# Fitting a minibinder to a flavodoxin-like domain

The starting design is a helical minibinder of 70 residues, set against a largely helical patch on a flavodoxin-like domain-containing protein from Spirochaetales. All structures and outcomes here are computed predictions, with no experiment to confirm them.

Target sequence: MERILMYYSLEGHTRFIAEQLEQLLHCDVYALQPRNHYPTKGFAKYFVAGRDAVFHRRLAFKEPLPDLSKYDVVLLATPVWAGGVSAPMYSYLKQASFTQKDLYLIADCSGGDVSKCFSTMKKIKTDGHVRGEISFVNPSKDTLEQDARRLKDFCAAVLANESY

Starting design: SNNFSPQEVADLERALAELLEAVEKGDKKAMKRLAKEIKSYLSPEQLQGLIMNLQKGGDQGAELIALFAN

Modelled complex:
Amino acid sequence: MERILMYYSLEGHTRFIAEQLEQLLHCDVYALQPRNHYPTKGFAKYFVAGRDAVFHRRLAFKEPLPDLSKYDVVLLATPVWAGGVSAPMYSYLKQASFTQKDLYLIADCSGGDVSKCFSTMKKIKTDGHVRGEISFVNPSKDTLEQDARRLKDFCAAVLANESY
Amino acid sequence: SNNFSPQEVADLERALAELLEAVEKGDKKAMKRLAKEIKSYLSPEQLQGLIMNLQKGGDQGAELIALFAN
């Protein structure tokens, strides 16, 4: 099984989870780098991210996206913006193909329900087989003790090519 | 989903950019006018999504939420 983790992170929470997944899965990892600037401080942070997520703004990326042809499993990790998928991940999903691939969905949020984020991702990517979903609230080094069991169980399911 | 005409998209993007400026300047009169205009373009679902992010934005976020609730 060849596995890749595609993720987007604005403030490092999703990147922290990506690092944990890389250590447990030994998968390839690719961070999406949108050309757009997203503020990380003040009111503008919430306003700009919420705007783009609500409008499903299409974004250009700084570098060419990886060829997925050699991968059997794609993991997709995103922060939740405005109750849904982040605009960078949305833009990626709209152009990616997951034909004959198993998908695992990962989301992090500051609180609240993530089900709309996952349902939106599934609606975009009907060409892949979604095997599992996992979410985290403000994941960081400080929450790792609380999150570690779920991370390990999720990764065990991924390595076994099982549903989670 | 997004069913805006090209003119509606342009008007909404302008209004959102102006609203961000008005918040940063503390221009309460502009904030009221722009919030009313923006609300007229958004579905209840879109407005709720925006509100969810604004709840994290402190006093400025709370002020805008109050304007959108009106």

The binder's first helix lays Leu12, Leu16, Leu19, Leu20 and Val23 along the target's aromatic ridge of Phe43, Phe47 and Phe55. Its third helix is more polar, with Asn53 and Lys56 making hydrogen bonds and Glu45 forming a salt bridge to target Lys116. Each step makes replacements in the parent sequence, meaning the best binder so far, and is compared with it.

## 1. What comes of asparagine in place of Leu16, phenylalanine in place of Asn53 and glutamine in place of Lys56?

The combination is computed to be unfavorable. In the parent, Leu16 rests on target Phe47 and Arg51, Asn53 hydrogen-bonds to the backbone of target Tyr46 and Ala82, and Lys56 bonds to target Ser110. The variant cannot be placed reliably, and any of the replacements could be responsible.

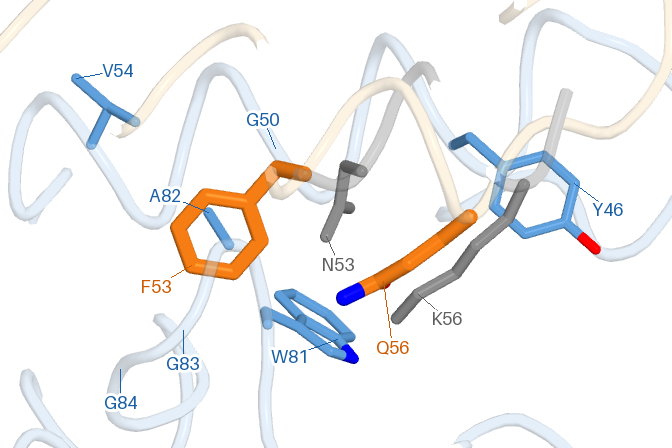
Phenylalanine in place of Asn53 and glutamine in place of Lys56 are overlaid on the parent's pose, with old side chains gray, new ones orange and target residues, including Tyr46 and Ala82, blue. The close-ups each come from a single predicted structure, whose polar contacts are dashed; some don't hold up in repeat predictions, and the text doesn't count them.

## 2. Does tryptophan in place of Gln46 help?

No, it is computed to be unfavorable. Gln46, in the third helix, lies against target Val54. With tryptophan the binding geometry becomes uncertain, perhaps because a rigid double ring cannot fit where flexible glutamine does.

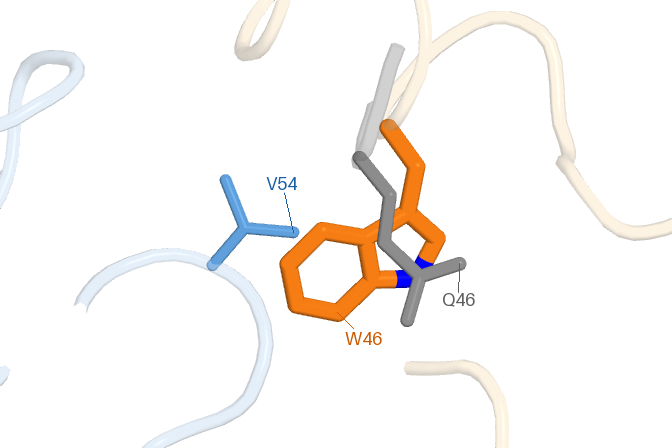
Tryptophan in place of Gln46 is laid onto the parent's pose beside target Val54.

## 3. What about alanine in place of Lys56?

The computed effect is unfavorable. Lys56 stretches from the third helix across target Tyr46 to hydrogen-bond with target Ser110. Alanine is probably too short for either contact, and no dependable pose emerges.

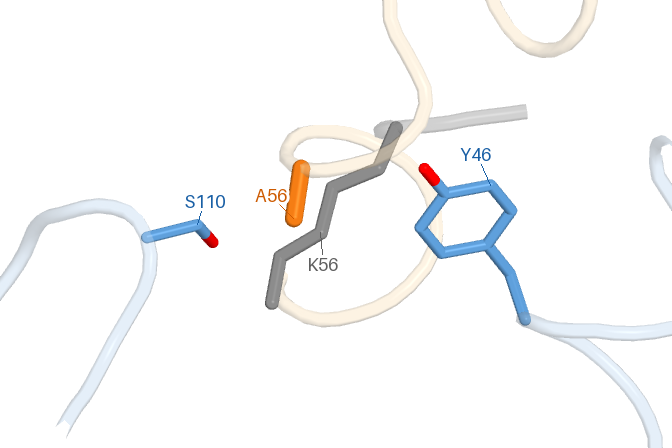
Alanine in place of Lys56 appears with target Tyr46 and Ser110.

## 4. How does phenylalanine in place of Leu20 fare?

This replacement is computed to be unfavorable. Leu20 nestles among target Phe43, Ala44 and Phe47, whereas the variant has no clear placement. Both side chains are hydrophobic, so size or shape is the likely difficulty.

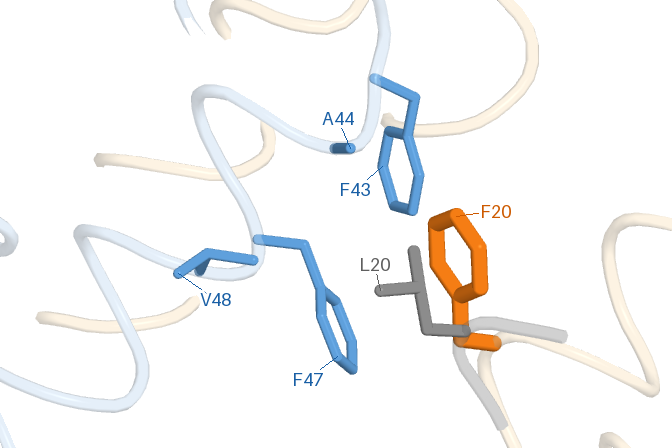
Phenylalanine in place of Leu20 is shown with target Phe43, Ala44, Phe47 and Val48.

## 5. What follows from phenylalanine in place of Leu19, glutamine in place of Lys56 and lysine in place of Gln60?

Together they are computed to be unfavorable. The original residues touch the target's aromatic rings: Leu19 meets Phe47, Lys56 meets Tyr46, and Gln60, in a binder loop, meets Phe43. The new pose is too uncertain to reveal which replacement matters.

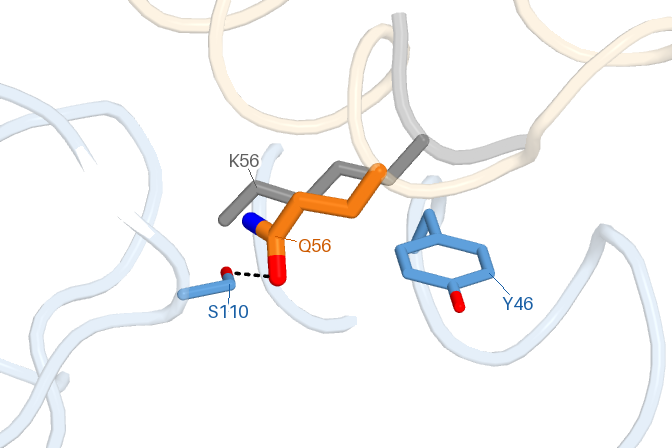
Glutamine in place of Lys56 is drawn with target Tyr46 and Ser110.

## 6. How do methionine in place of Asn2, alanine in place of Gly49 and phenylalanine in place of Leu64 compare?

The prediction is unfavorable. Asn2 only grazes target Phe55, Gly49 lies just within reach of target Val54 and Ala82, and Leu64 presses on target Phe43 from the fourth helix. Added bulk might crowd the interface, but without a trustworthy pose that remains a guess.

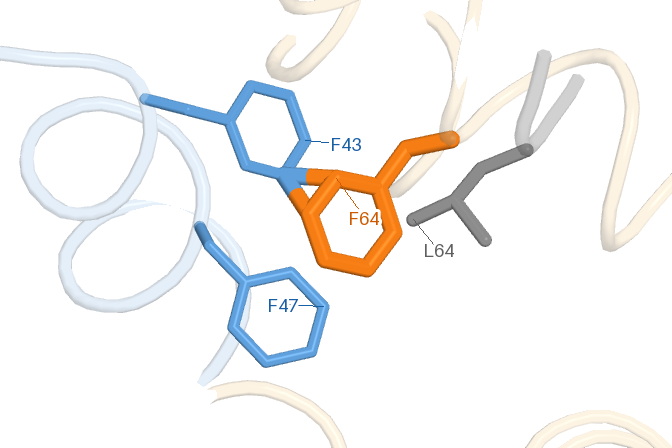
Phenylalanine in place of Leu64 appears with target Phe43 and Phe47.

## 7. What happens with tyrosine in place of Leu20, glutamine in place of Glu45 and arginine in place of Asn53?

This set is computed to be unfavorable. It enlarges the side chain facing target Phe43, Ala44 and Phe47, removes the charge paired with target Lys116, and swaps a short, backbone-binding amide for a long cation. Each could contribute, and the variant's own contacts are unresolved.

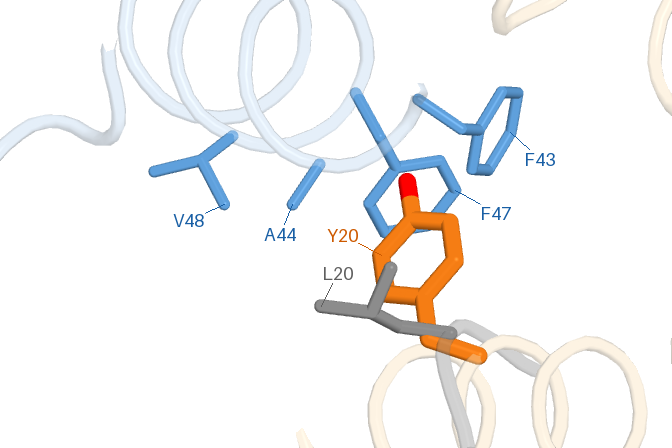
Tyrosine in place of Leu20 is overlaid on the parent's pose near target Phe43, Ala44 and Phe47.

## 8. What about threonine in place of Val23, glutamine in place of Leu54 and tryptophan in place of Gly57?

The result is computed to be unfavorable, with no reliable arrangement of the complex. Val23 and Leu54 cover target Phe43 in the parent, and more polar side chains may suit that ring poorly. Tryptophan also adds considerable bulk where Gly57 only brushes target Phe43 and Tyr46.

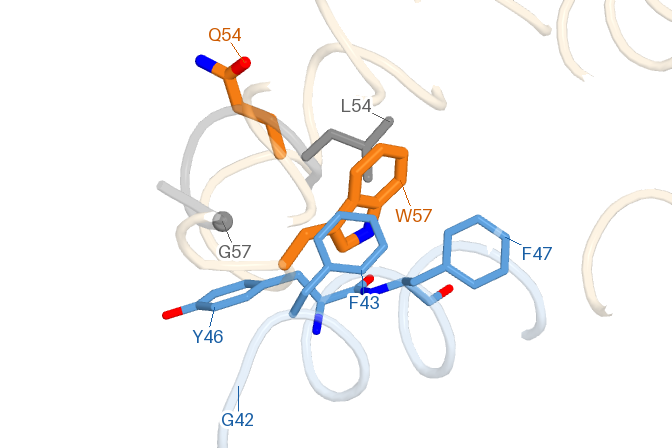
Tryptophan in place of Gly57 and glutamine in place of Leu54 are laid onto the parent's pose by target Phe43, Tyr46 and Phe47.

## 9. What is the effect of tyrosine in place of Val23, isoleucine in place of Glu45 and tryptophan in place of Lys56?

It is computed to be unfavorable. Large rings replace the side chains that meet target Phe43 and Tyr46, and isoleucine cannot form the salt bridge to target Lys116. With the binder's position in doubt, crowding and lost charge pairing are both plausible causes.

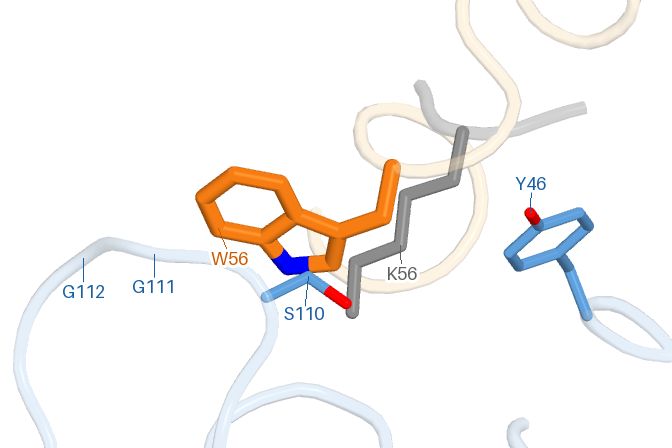
Tryptophan in place of Lys56 is shown with target Tyr46, Ser110, Gly111 and Gly112.

## 10. Does lysine in place of Met52 suit the target?

Lysine is computed to be unfavorable here. Met52 leans on Gly83 in a target loop, and the variant finds no convincing pose. Lysine is similar in length, but its charge may be costly to shield from water.

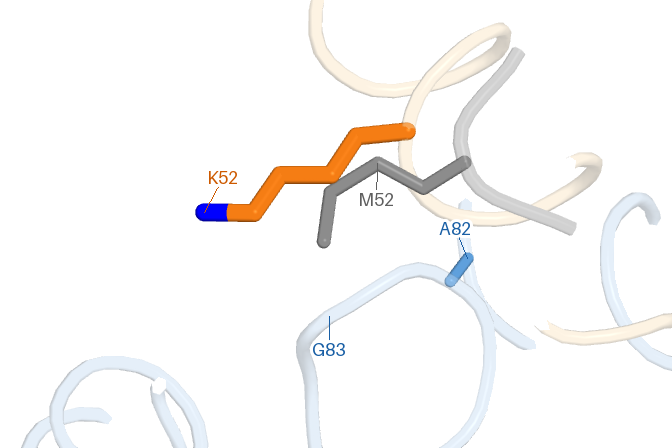
Lysine in place of Met52 is overlaid on the parent's pose beside target Ala82 and Gly83.

## 11. What do histidine in place of Leu12, arginine in place of Glu24 and histidine in place of Lys56 do?

They are computed to be roughly neutral, so the parent sequence stays. His12 keeps the packing on target Phe55, and His56 keeps that on target Tyr46 while losing the bond to target Ser110. Arg24 has no stable partner, where Glu24 skimmed target Ala44.

Elsewhere, binder Glu13 gains a salt bridge to target Arg57, and binder Gln46 a hydrogen bond to the backbone of target Val54. Gains and losses may cancel, or the Ser110 bond may matter little.

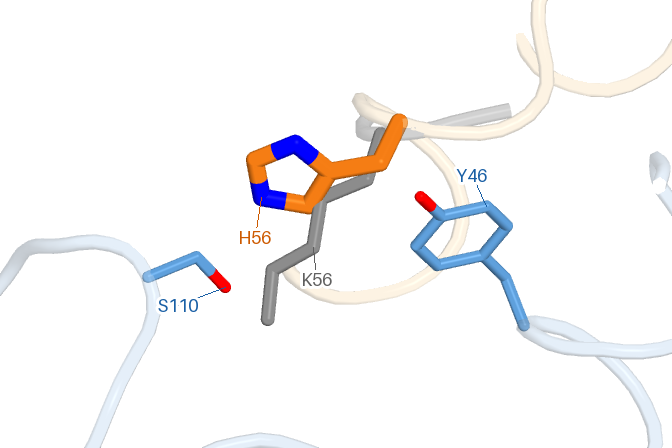
Histidine in place of Lys56 appears with target Tyr46 and Ser110.

## 12. How does aspartate in place of Asn53 fare?

The swap is computed to be unfavorable. Asn53 fits against target Gly50 and hydrogen-bonds to the backbone of target Tyr46 and Ala82. Aspartate has nearly the same shape, but its charged side chain cannot donate hydrogen bonds, which may explain why no secure pose is found.

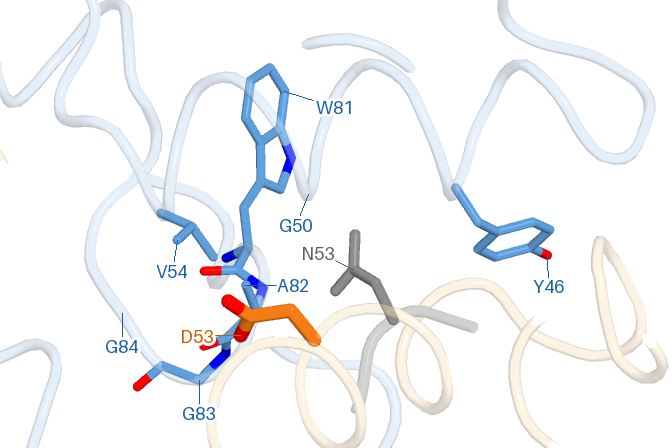
Aspartate in place of Asn53 is laid onto the parent's pose near target Tyr46, Gly50 and Ala82.

## 13. What comes of isoleucine in place of Leu16, proline in place of Asn53 and methionine in place of Lys56?

The computed outcome is unfavorable, and the new contacts are uncertain. Isoleucine changes the shape presented to target Phe47 and Arg51, while methionine lacks the amine that reaches target Ser110. Proline cannot reproduce asparagine's hydrogen bonds and may also distort the third helix.

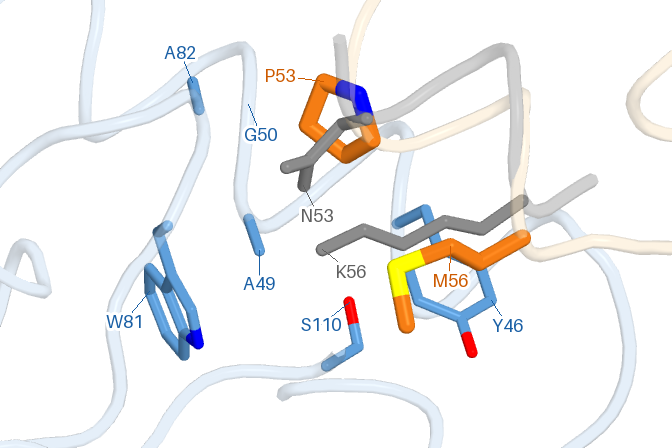
Proline in place of Asn53 and methionine in place of Lys56 are drawn with target Tyr46, Gly50, Ala82 and Ser110.

## 14. Does isoleucine in place of Lys56 help?

No, the replacement is computed to be unfavorable. The parent's contacts with target Tyr46 and Ser110 give way to an ill-defined pose. Set beside alanine and histidine, this suggests that reach, shape or polarity counts for more here than hydrophobicity alone.

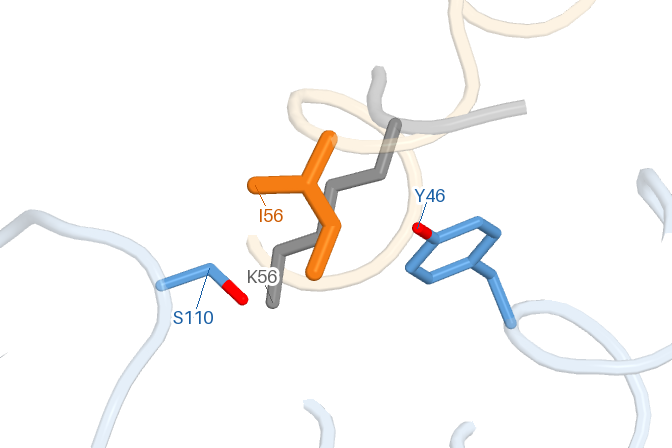
Isoleucine in place of Lys56 is shown with target Tyr46 and Ser110.

## 15. What about tyrosine in place of Gly61?

It is computed to be strongly favorable, and the variant becomes the parent sequence. Gly61, in the loop before the fourth helix, hardly reaches target Phe43. Tyrosine packs against target Phe43 and Tyr46 and hydrogen-bonds to the Phe43 backbone, so it probably fills vacant space while adding a polar anchor.

Nearby, binder Leu50 now meets target Phe47, and binder Leu54 meets target Tyr46. Binder Lys56 shifts its hydrogen bond from target Ser110 to the backbone of target Val80, and binder Gln60 leaves target Phe43.

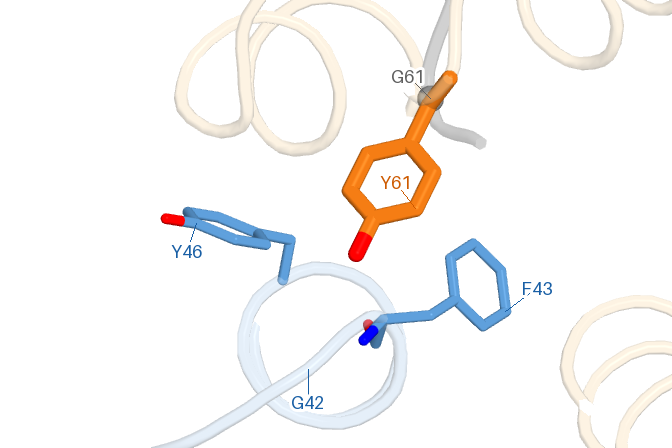
Tyrosine in place of Gly61 appears with target Gly42, Phe43 and Tyr46.

## 16. What does leucine in place of Phe4 do?

Leucine is computed to be favorable and is carried forward. In this parent, Phe4 sits in the opening loop and only grazes target Phe55, while Leu4 makes no lasting target contact. The contacts do not explain the gain.

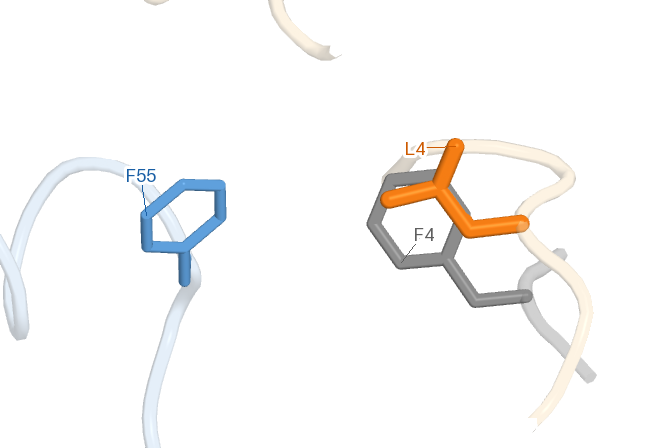
Leucine in place of Phe4 is drawn with target Phe55.

## 17. How does valine in place of Tyr61 compare?

Valine is computed to be strongly unfavorable, so tyrosine stays. Val61 still touches target Phe43 but loses the hydrogen bond to its backbone and the packing on target Tyr46. Binder Asn53 picks up target Trp81, and binder Lys56 gains a backbone hydrogen bond to target Tyr46 and contact with target Ser110, evidently without compensating. Tyrosine's ring, its hydroxyl or both seem to matter.

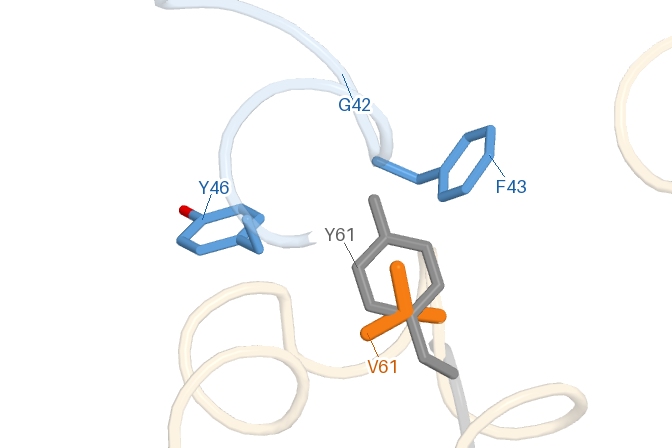
Valine in place of Tyr61 is shown with target Gly42, Phe43 and Tyr46.

## 18. What happens with phenylalanine in place of each of Glu13, Leu16 and Leu19?

The trio is computed to be favorable, and all are kept. Glu13 had no consistent partner, whereas Phe13 lies against target Arg51 and Arg57, whose flat, charged groups can pair well with aromatic rings. Phe16 retains target Phe47 and Arg51 but gives up target Phe55, and Phe19 spans target Phe43 as well as Phe47.

Binder Gln46 gains a hydrogen bond to the backbone of target Val54, binder Tyr61 reaches target Gly42, and binder Phe68 meets target Phe47, while binder Val23 loses target Phe43. Broader aromatic packing plausibly explains the gain, though no single replacement can be credited. Phe19 also appears in the unfavorable step 5, with different companions and a different parent.

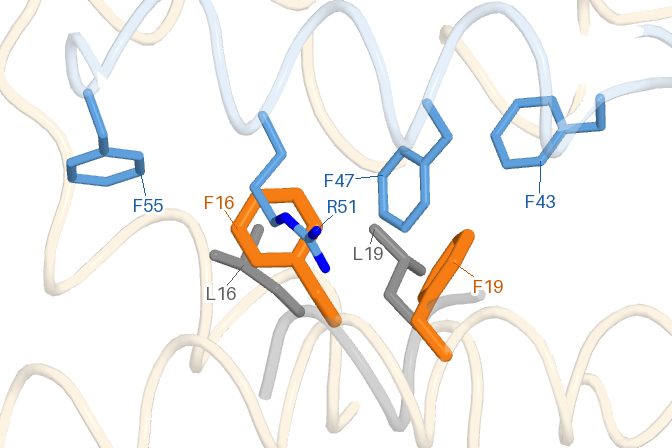
Phenylalanines in place of Leu16 and Leu19 appear with target Phe43, Phe47, Arg51 and Phe55.

## What this target wants from a binder

The best design carries Leu4, Phe13, Phe16, Phe19 and Tyr61. It is computed to be far more favorable than the start, and its interface is predicted with confidence.

Final design: SNNLSPQEVADLFRAFAEFLEAVEKGDKKAMKRLAKEIKSYLSPEQLQGLIMNLQKGGDQYAELIALFAN

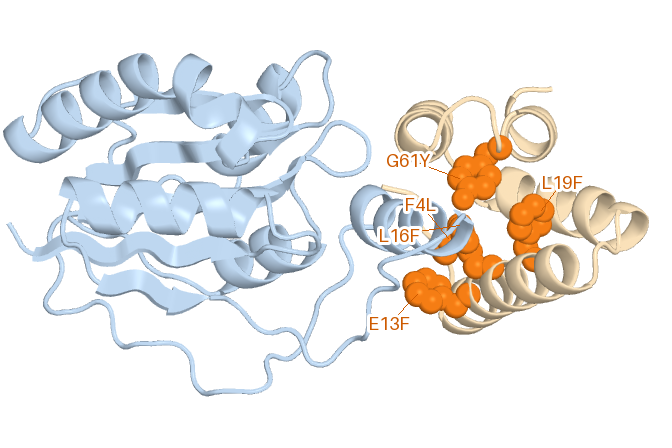
The whole final complex shows the target in pale blue and the binder in pale orange, with side chains that differ from the start as orange spheres.

The predictions favor a binder that surrounds the target's Phe43, Tyr46 and Phe47. The clearest single contribution is tyrosine at binder position 61, which combines ring packing with a hydrogen bond to the target backbone. Phenylalanines at binder positions 13, 16 and 19 are favored as a group and extend the coverage to target Arg57. Leucines at 20, 50, 54 and 64, with Phe68, complete the binder's hydrophobic face, while its Leu12 and Leu42 cover target Phe55.

Along the third helix, the predictions favor a neutral amide at 53, glutamine at 46, methionine over lysine at 52, and a side chain at 56 that can lie against target Tyr46, as lysine does. Binder Glu45 keeps its salt bridge to target Lys116, although no step tests it alone.

The replacements to avoid, each computed to be unfavorable on its own, are large rings at 20 or 46, lysine at 52, aspartate at 53, alanine or isoleucine at 56, and valine at 61. Aromatic bulk appears to pay where it reaches uncovered target surface, and to cost where the existing fit leaves little room.